# Mutations in a nanobody designed against TsaB

The target is TsaB from the Parcubacteria group, the dimerization subunit of the tRNA (adenosine(37)-N6)-threonylcarbamoyltransferase complex. The site combines a stretch of β-strand with the face of a neighbouring helix, and the binder is a 126-residue nanobody.

Target sequence: MRKNKNSKNKYILYLNASKDKELDVFLISGNKIIDKIIQAGDYKVSEYLLKLIEQILRNNKIKLTDLKAIMTITGPGPFTSLRIAVAAANTLAYGLEIPVVGITNKQGLTNNEKLVKLGLSKLSTAKVGKYISPFYNRPPNITISKK

Starting nanobody: QVQLVESGGGLVQAGGSLRLSCAVSGRTDFVQYTGWFRQAPGKEREFVATIRAFNGPTLYADSVKGRFTISRDTAKNMVFLQMNSLKIEDTALYYCAVLLGYPIKPPSDLGGYNYWGQGTQVTVSS

Here is the predicted structure of the unmutated complex.
Amino acid sequence: MRKNKNSKNKYILYLNASKDKELDVFLISGNKIIDKIIQAGDYKVSEYLLKLIEQILRNNKIKLTDLKAIMTITGPGPFTSLRIAVAAANTLAYGLEIPVVGITNKQGLTNNEKLVKLGLSKLSTAKVGKYISPFYNRPPNITISKK
Amino acid sequence: QVQLVESGGGLVQAGGSLRLSCAVSGRTDFVQYTGWFRQAPGKEREFVATIRAFNGPTLYADSVKGRFTISRDTAKNMVFLQMNSLKIEDTALYYCAVLLGYPIKPPSDLGGYNYWGQGTQVTVSS
């Protein structure tokens, strides 16, 4: 059994796939964003999300087991991207036995710092084993329109 | 989208020191690395040093290791190159450049950098 790097702080992973052609992955220690990767352009969230997560952890010399919580935007936003991000957040939270928090951005805030603050306030009451779903403006149908 | 302005170049005697500055503006939240590259007359542009915008590595070309130090002021979006023990062969046009997003190429590879400054001349005399 390999011992992870001992850290004096446990970390929070923040995901935001709700913006068109942008994927945000932040690392948080305490109440502060200590690292961020913002990927723009035409890319598949399914291909890039885990790469960005791995990269931000590697750049900070931490392991997945150093995470204490995961936060992600649940919507509104592109349906497929949100599904992938929420699924990844739930899967990691389940495997790591840590809480996952969903943030619904109904006001359309573009500032990730404000969204992180909202997620941190929800984390104080979050419990392991409670999982999140994407927020939909309307029910999904058989065919999902690209917008 | 991102603009870069270098400063601090000039004429210096061998053995002397010089500090280059790079001011980065625009969509700086996308910047992952800010690096220095240089081009001597008649030669190809080459890597000097690079620093990640947040936690992460600093990298140096072997030819400058121990003599040059790259550093950053994140609050001011500034990157600096402290050049000590300058040699005649350090004479070049020094460029600041930024790499955005996920680095497909190594951060020492000039081909991975998206925006470039116009350069600042460093001339080392005997």

Residues are numbered sequentially along each chain, not by an antibody scheme. The target's strands contribute Glu22 and Ile34 through Ala40, while its helical side contributes Tyr48, Lys51, Leu52, Gln55, Asn59 and Asn60. All structures and binding outcomes here are computed rather than measured. Each trial mutates the reference, the best design so far, and is compared with it.

## 1. Pro57Ile

Pro57Ile, in CDR2, is predicted to impair binding. Pro57 only grazes target Asn59, and the variant cannot be placed reliably on the target, so its contacts are unknown. Proline restricts the backbone and may matter more for loop shape than for direct contact. The starting design remains the reference.

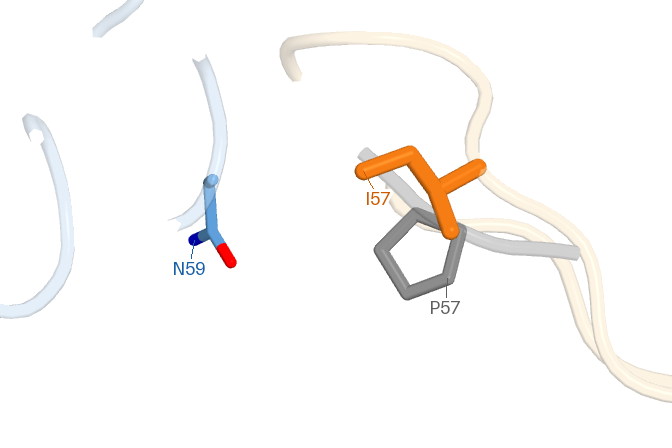
Pro57Ile near target Asn59, with the variant laid onto the earlier pose, the old side chain gray, the new one orange and the target blue. These views use one predicted model apiece and draw its polar contacts as dashes; a bond that most other predictions lack is treated as absent in the text.

## 2. Ala53Arg

Ala53Arg, also in CDR2, is predicted to improve binding and is carried forward. Neither the small alanine nor the long, positively charged arginine makes a persistent contact with the target, so the contacts do not explain the gain.

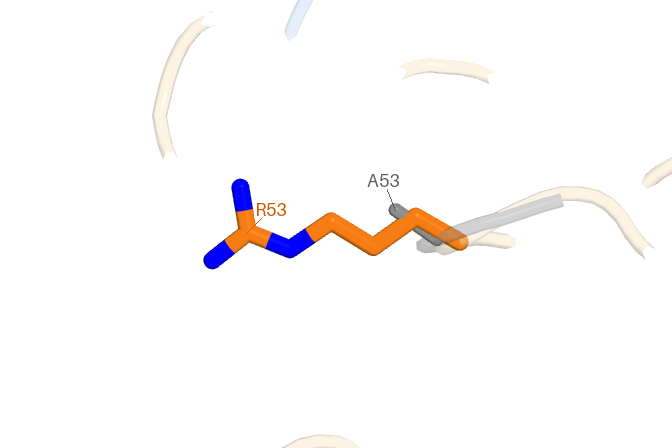
Ala53Arg, with no target residue near enough to be drawn.

## 3. Ile104Pro

In CDR3, Ile104Pro is predicted to stabilize the complex and joins Arg53 in the reference. The isoleucine brushes target Tyr48, whereas the proline has no lasting contact. The benefit is presumably indirect, perhaps from stiffening the loop that presents nanobody Tyr102 and Pro103 to the helix.

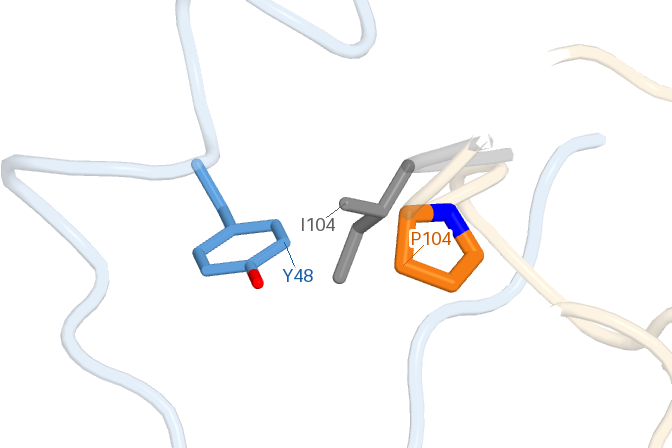
Ile104Pro beside target Tyr48.

## 4. Pro103Ser

The CDR3 mutation Pro103Ser leaves predicted binding essentially unchanged and is not kept. Pro103 rests against target Gln55, while the serine forms a backbone hydrogen bond to that residue. Nanobody Pro104 also gains a backbone hydrogen bond to target Arg58. These polar contacts may simply offset the lost packing and rigidity of the proline ring.

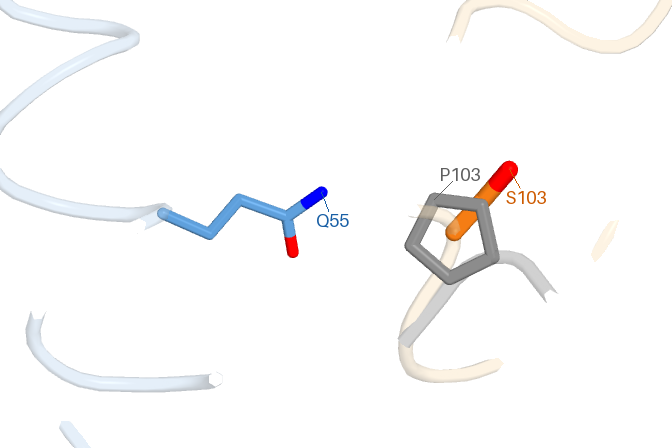
Pro103Ser beside target Gln55.

## 5. Gly101Ile

Gly101Ile, in CDR3, is predicted to impair binding severely and is discarded. Gly101 lies in light contact with target Ile37, Ile38 and Gln39, and the variant has no dependable bound model. A branched side chain probably does not fit where the loop passes so close to the strand.

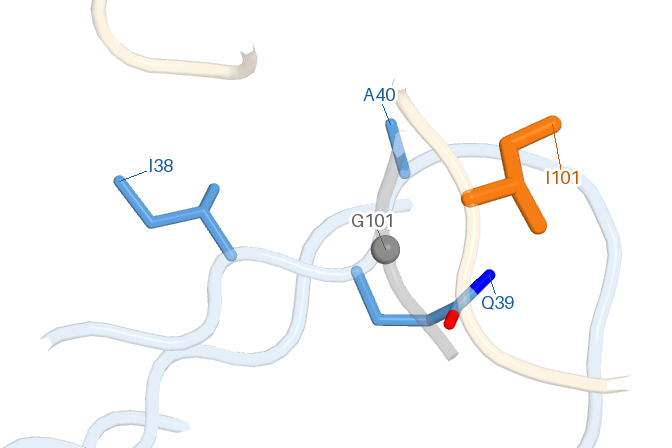
Gly101Ile with target Ile38, Gln39 and Ala40.

## 6. Asn55Gly

The CDR2 mutation Asn55Gly is predicted to destabilize the complex greatly, so Asn55 stays. In the reference it forms a hydrogen bond to target Asn60. Glycine removes the side-chain amide and makes the loop more flexible. Either could contribute, but the variant's position on the target is too uncertain to tell.

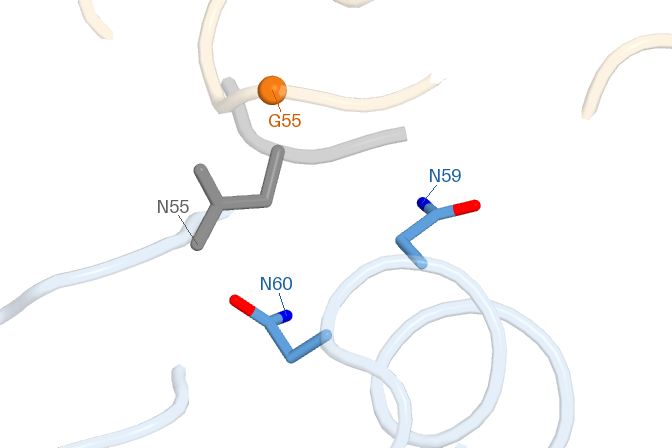
Asn55Gly with target Asn59 and Asn60.

## 7. Asp29Leu

In CDR1, Asp29Leu is predicted to impair binding sharply and is dropped. Both side chains lie against target Ile38, which might seem a natural partner for leucine, and nanobody Phe30 gains a contact with target Gln39.

The losses lie elsewhere. Nanobody Gln32 loses its hydrogen bond to the backbone of target Lys36, nanobody Phe54 leaves target Asp35, and the backbone hydrogen bond between nanobody Gly56 and target Asn59 disappears. This suggests that the mutation shifts how both CDR1 and CDR2 sit.

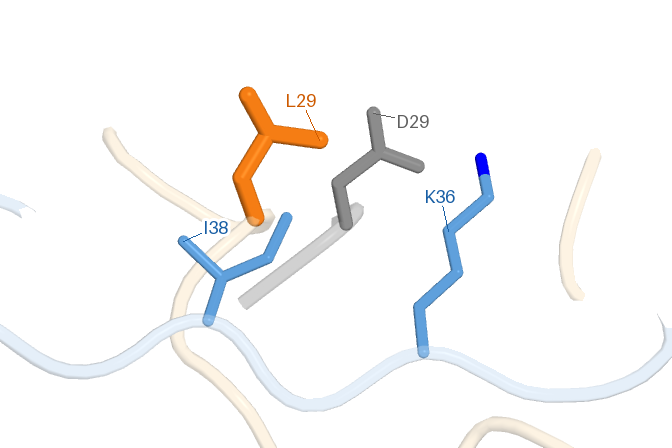
Asp29Leu with target Lys36 and Ile38.

## 8. Arg52Lys

Arg52Lys, in CDR2, is predicted to destabilize the complex strongly, and the reference stands. Arg52 forms a salt bridge with target Asp35 and leans on target Asn59. Lysine keeps the charge, yet the variant yields no trustworthy binding geometry. The site probably needs arginine's longer reach or its flat guanidinium group, which pairs well with a carboxylate.

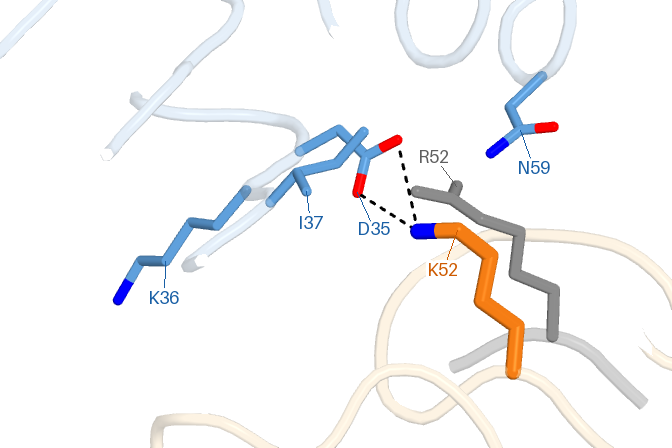
Arg52Lys with target Asp35, Lys36, Ile37 and Asn59.

## 9. Gly101Lys

Gly101Lys is predicted to impair binding greatly and is not adopted. Where glycine skims target Ile37 through Gln39, lysine makes only marginal contact with target Gln39 and Ala40. New hydrogen bonds join nanobody Arg52 to the backbone of target Lys36, and nanobody Tyr102 to target Gln55.

However, nanobody Gln32 loses its hold on target Lys36 and Ile37, and Tyr102 parts from target Tyr48. The interface appears to rearrange around the added side chain, at a cost the new bonds do not repay.

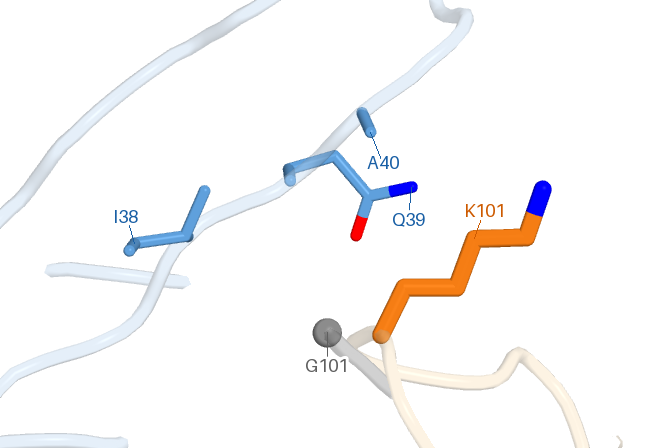
Gly101Lys with target Ile38, Gln39 and Ala40.

## 10. Gly56Leu

In CDR2, Gly56Leu is predicted to destabilize the complex severely, so the glycine is retained. Its backbone hydrogen bond with the backbone of target Asn59 gives way to a glancing contact. Nanobody Phe30 picks up target Glu22, but nanobody Gln32 loses its bond to target Lys36. Glycine permits backbone angles that are unfavorable for leucine, so the mutation may distort the turn.

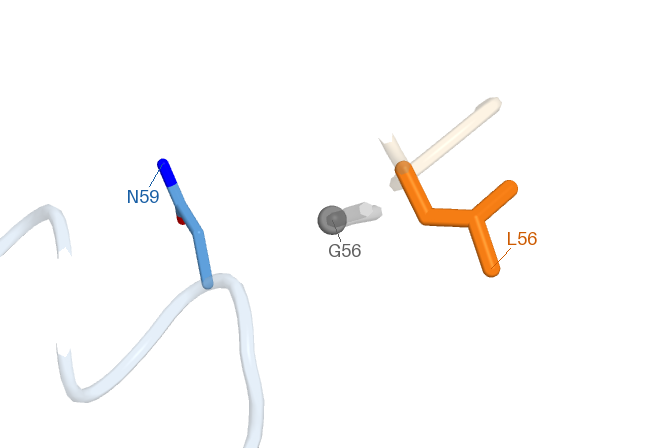
Gly56Leu beside target Asn59.

## 11. Gly101Asp

Gly101Asp is predicted to impair binding strongly and is set aside. Of glycine's light contacts along the strand, aspartate keeps only that with target Gln39. Nanobody Gly56 loses its bond to target Asn59, and nanobody Pro103 separates from target Gln55. Hydrophobic, positive and negative replacements all fare badly at position 101, which points to limited space or backbone geometry more than charge.

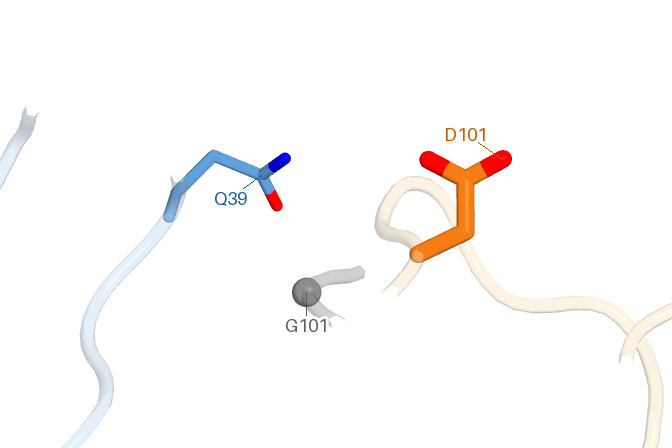
Gly101Asp near target Gln39, with the old nanobody laid onto the new pose.

## 12. Phe54Asn

Phe54Asn, in CDR2, is predicted to destabilize the complex and is not kept. The phenyl ring covers target Asp35 and Lys36, whereas asparagine reaches only Asp35. Nanobody Pro103 also loses contact with target Gln55. Even charged residues offer nonpolar surface, such as the methylene chain of lysine, and a broad ring probably uses it better than a small amide.

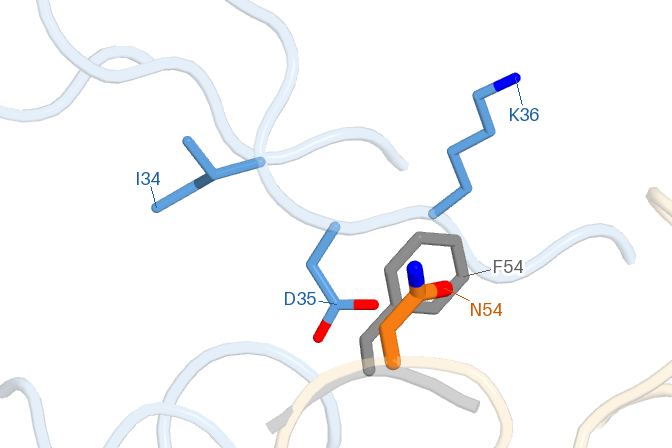
Phe54Asn with target Ile34, Asp35 and Lys36.

## 13. Tyr102Gly

The CDR3 mutation Tyr102Gly is predicted to impair binding severely and is discarded. The backbone hydrogen bond to target Gln39 survives, but the tyrosine's packing against target Tyr48, Lys51, Leu52 and Gln55 is gone. Nanobody Gly56 and Pro103 also lose their links to the helix. The aromatic side chain appears to anchor this side of the interface in a way the backbone bond cannot.

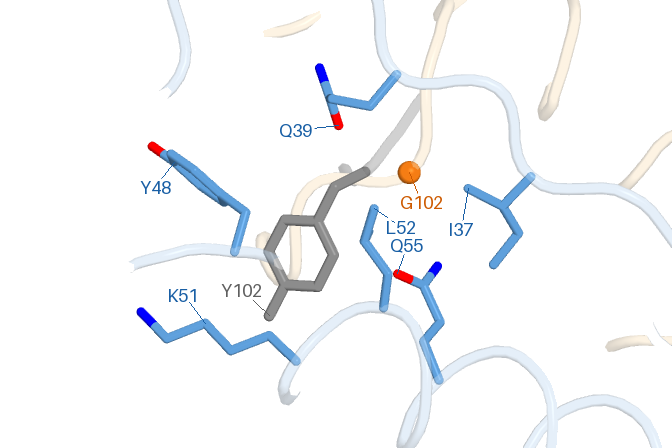
Tyr102Gly with target Ile37, Gln39, Tyr48, Lys51, Leu52 and Gln55.

## 14. Pro57Tyr

Pro57Tyr is predicted to destabilize the complex greatly, leaving the reference unchanged. The proline has only a faint contact with target Asn59, and the modelled placement of the variant is unreliable. Since isoleucine and tyrosine both do worse, the loop may depend on proline's compact size or its constrained backbone.

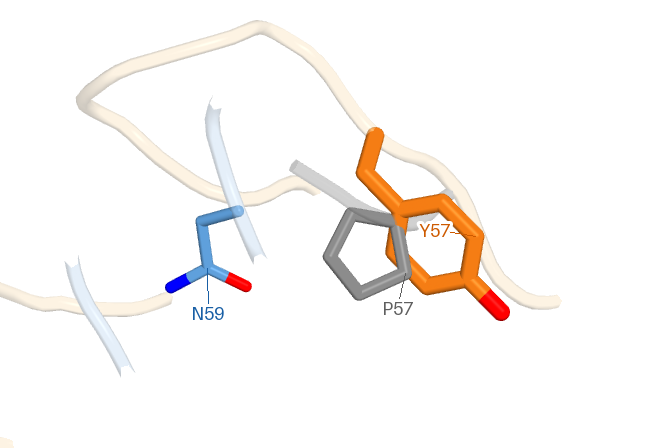
Pro57Tyr near target Asn59, with the variant laid onto the earlier pose.

## 15. Phe30Ile

Phe30Ile, in CDR1, is predicted to improve binding and enters the reference. Phenylalanine contacts target Ile38 and Ala40, while isoleucine keeps only Ile38. Nanobody Arg27 gains a salt bridge with target Glu22, and the backbone bond between nanobody Gly56 and target Asn59 is lost. The smaller side chain may let CDR1 settle where the charged pair can form, outweighing the lost contacts.

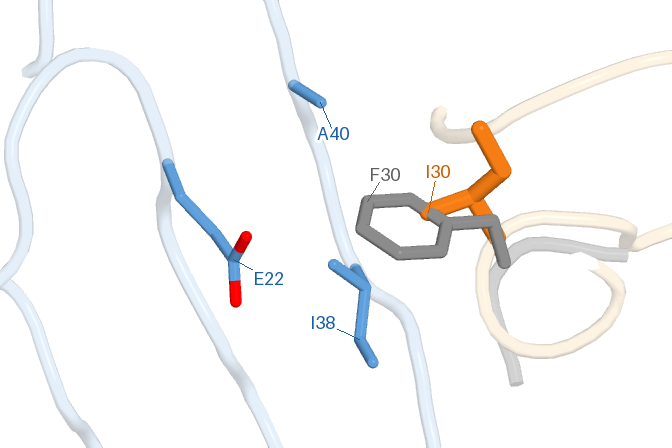
Phe30Ile with target Glu22, Ile38 and Ala40.

## 16. Tyr102Phe

Tyr102Phe is predicted to impair binding, so tyrosine stays. Phenylalanine preserves the backbone hydrogen bond to target Gln39 and the packing against target Tyr48, Lys51, Leu52 and Gln55. The contacts therefore do not account for the loss, although the result implies some role for the hydroxyl group.

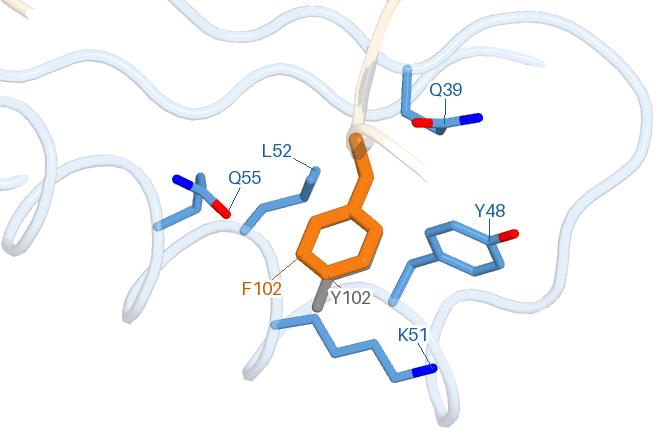
Tyr102Phe with target Gln39, Tyr48, Lys51, Leu52 and Gln55.

## Final design

The best design carries Phe30Ile, Ala53Arg and Ile104Pro, which together are predicted to improve binding greatly over the starting nanobody.

Final nanobody: QVQLVESGGGLVQAGGSLRLSCAVSGRTDIVQYTGWFRQAPGKEREFVATIRRFNGPTLYADSVKGRFTISRDTAKNMVFLQMNSLKIEDTALYYCAVLLGYPPKPPSDLGGYNYWGQGTQVTVSS

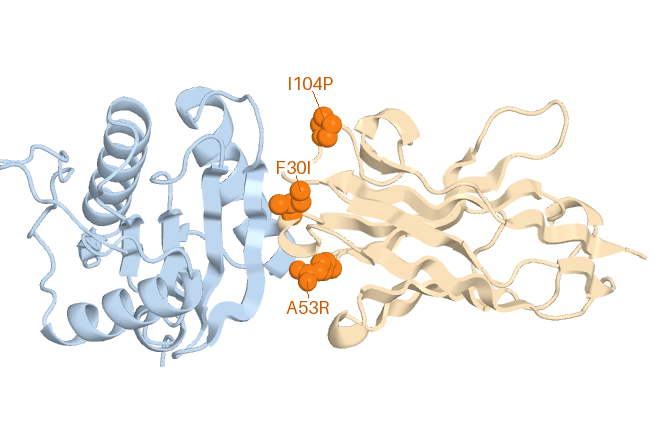
The whole final complex, with the target pale blue, the nanobody pale orange and the side chains that differ from the start as orange spheres.

## What this target wants from a binder

The predictions favor a nanobody that spans strand and helix. In CDR3, Tyr102 does both, bonding through its backbone to target Gln39 while its ring lies on the helix. Tyrosine is preferred to phenylalanine there, and removing the side chain is very costly. In CDR2, the models favor arginine at 52 to pair with target Asp35, and a large ring at 54 over target Asp35 and Lys36.

In CDR1, Gln32 bonds to the backbone of target Lys36, Asp29 and Ile30 meet target Ile38, and Arg27 pairs with target Glu22. A medium-sized aliphatic side chain is favored over phenylalanine at nanobody position 30, but aspartate is much preferred to leucine at 29.

Nanobody residues with little or no direct contact in the final model also matter. The predictions favor Arg53, Asn55, glycine at 56 and 101, and proline at 57 and 104, several of them probably for loop shape. They argue against adding bulk at 56, 57 or 101, removing the side chain at 55, and treating lysine as equivalent to arginine at 52.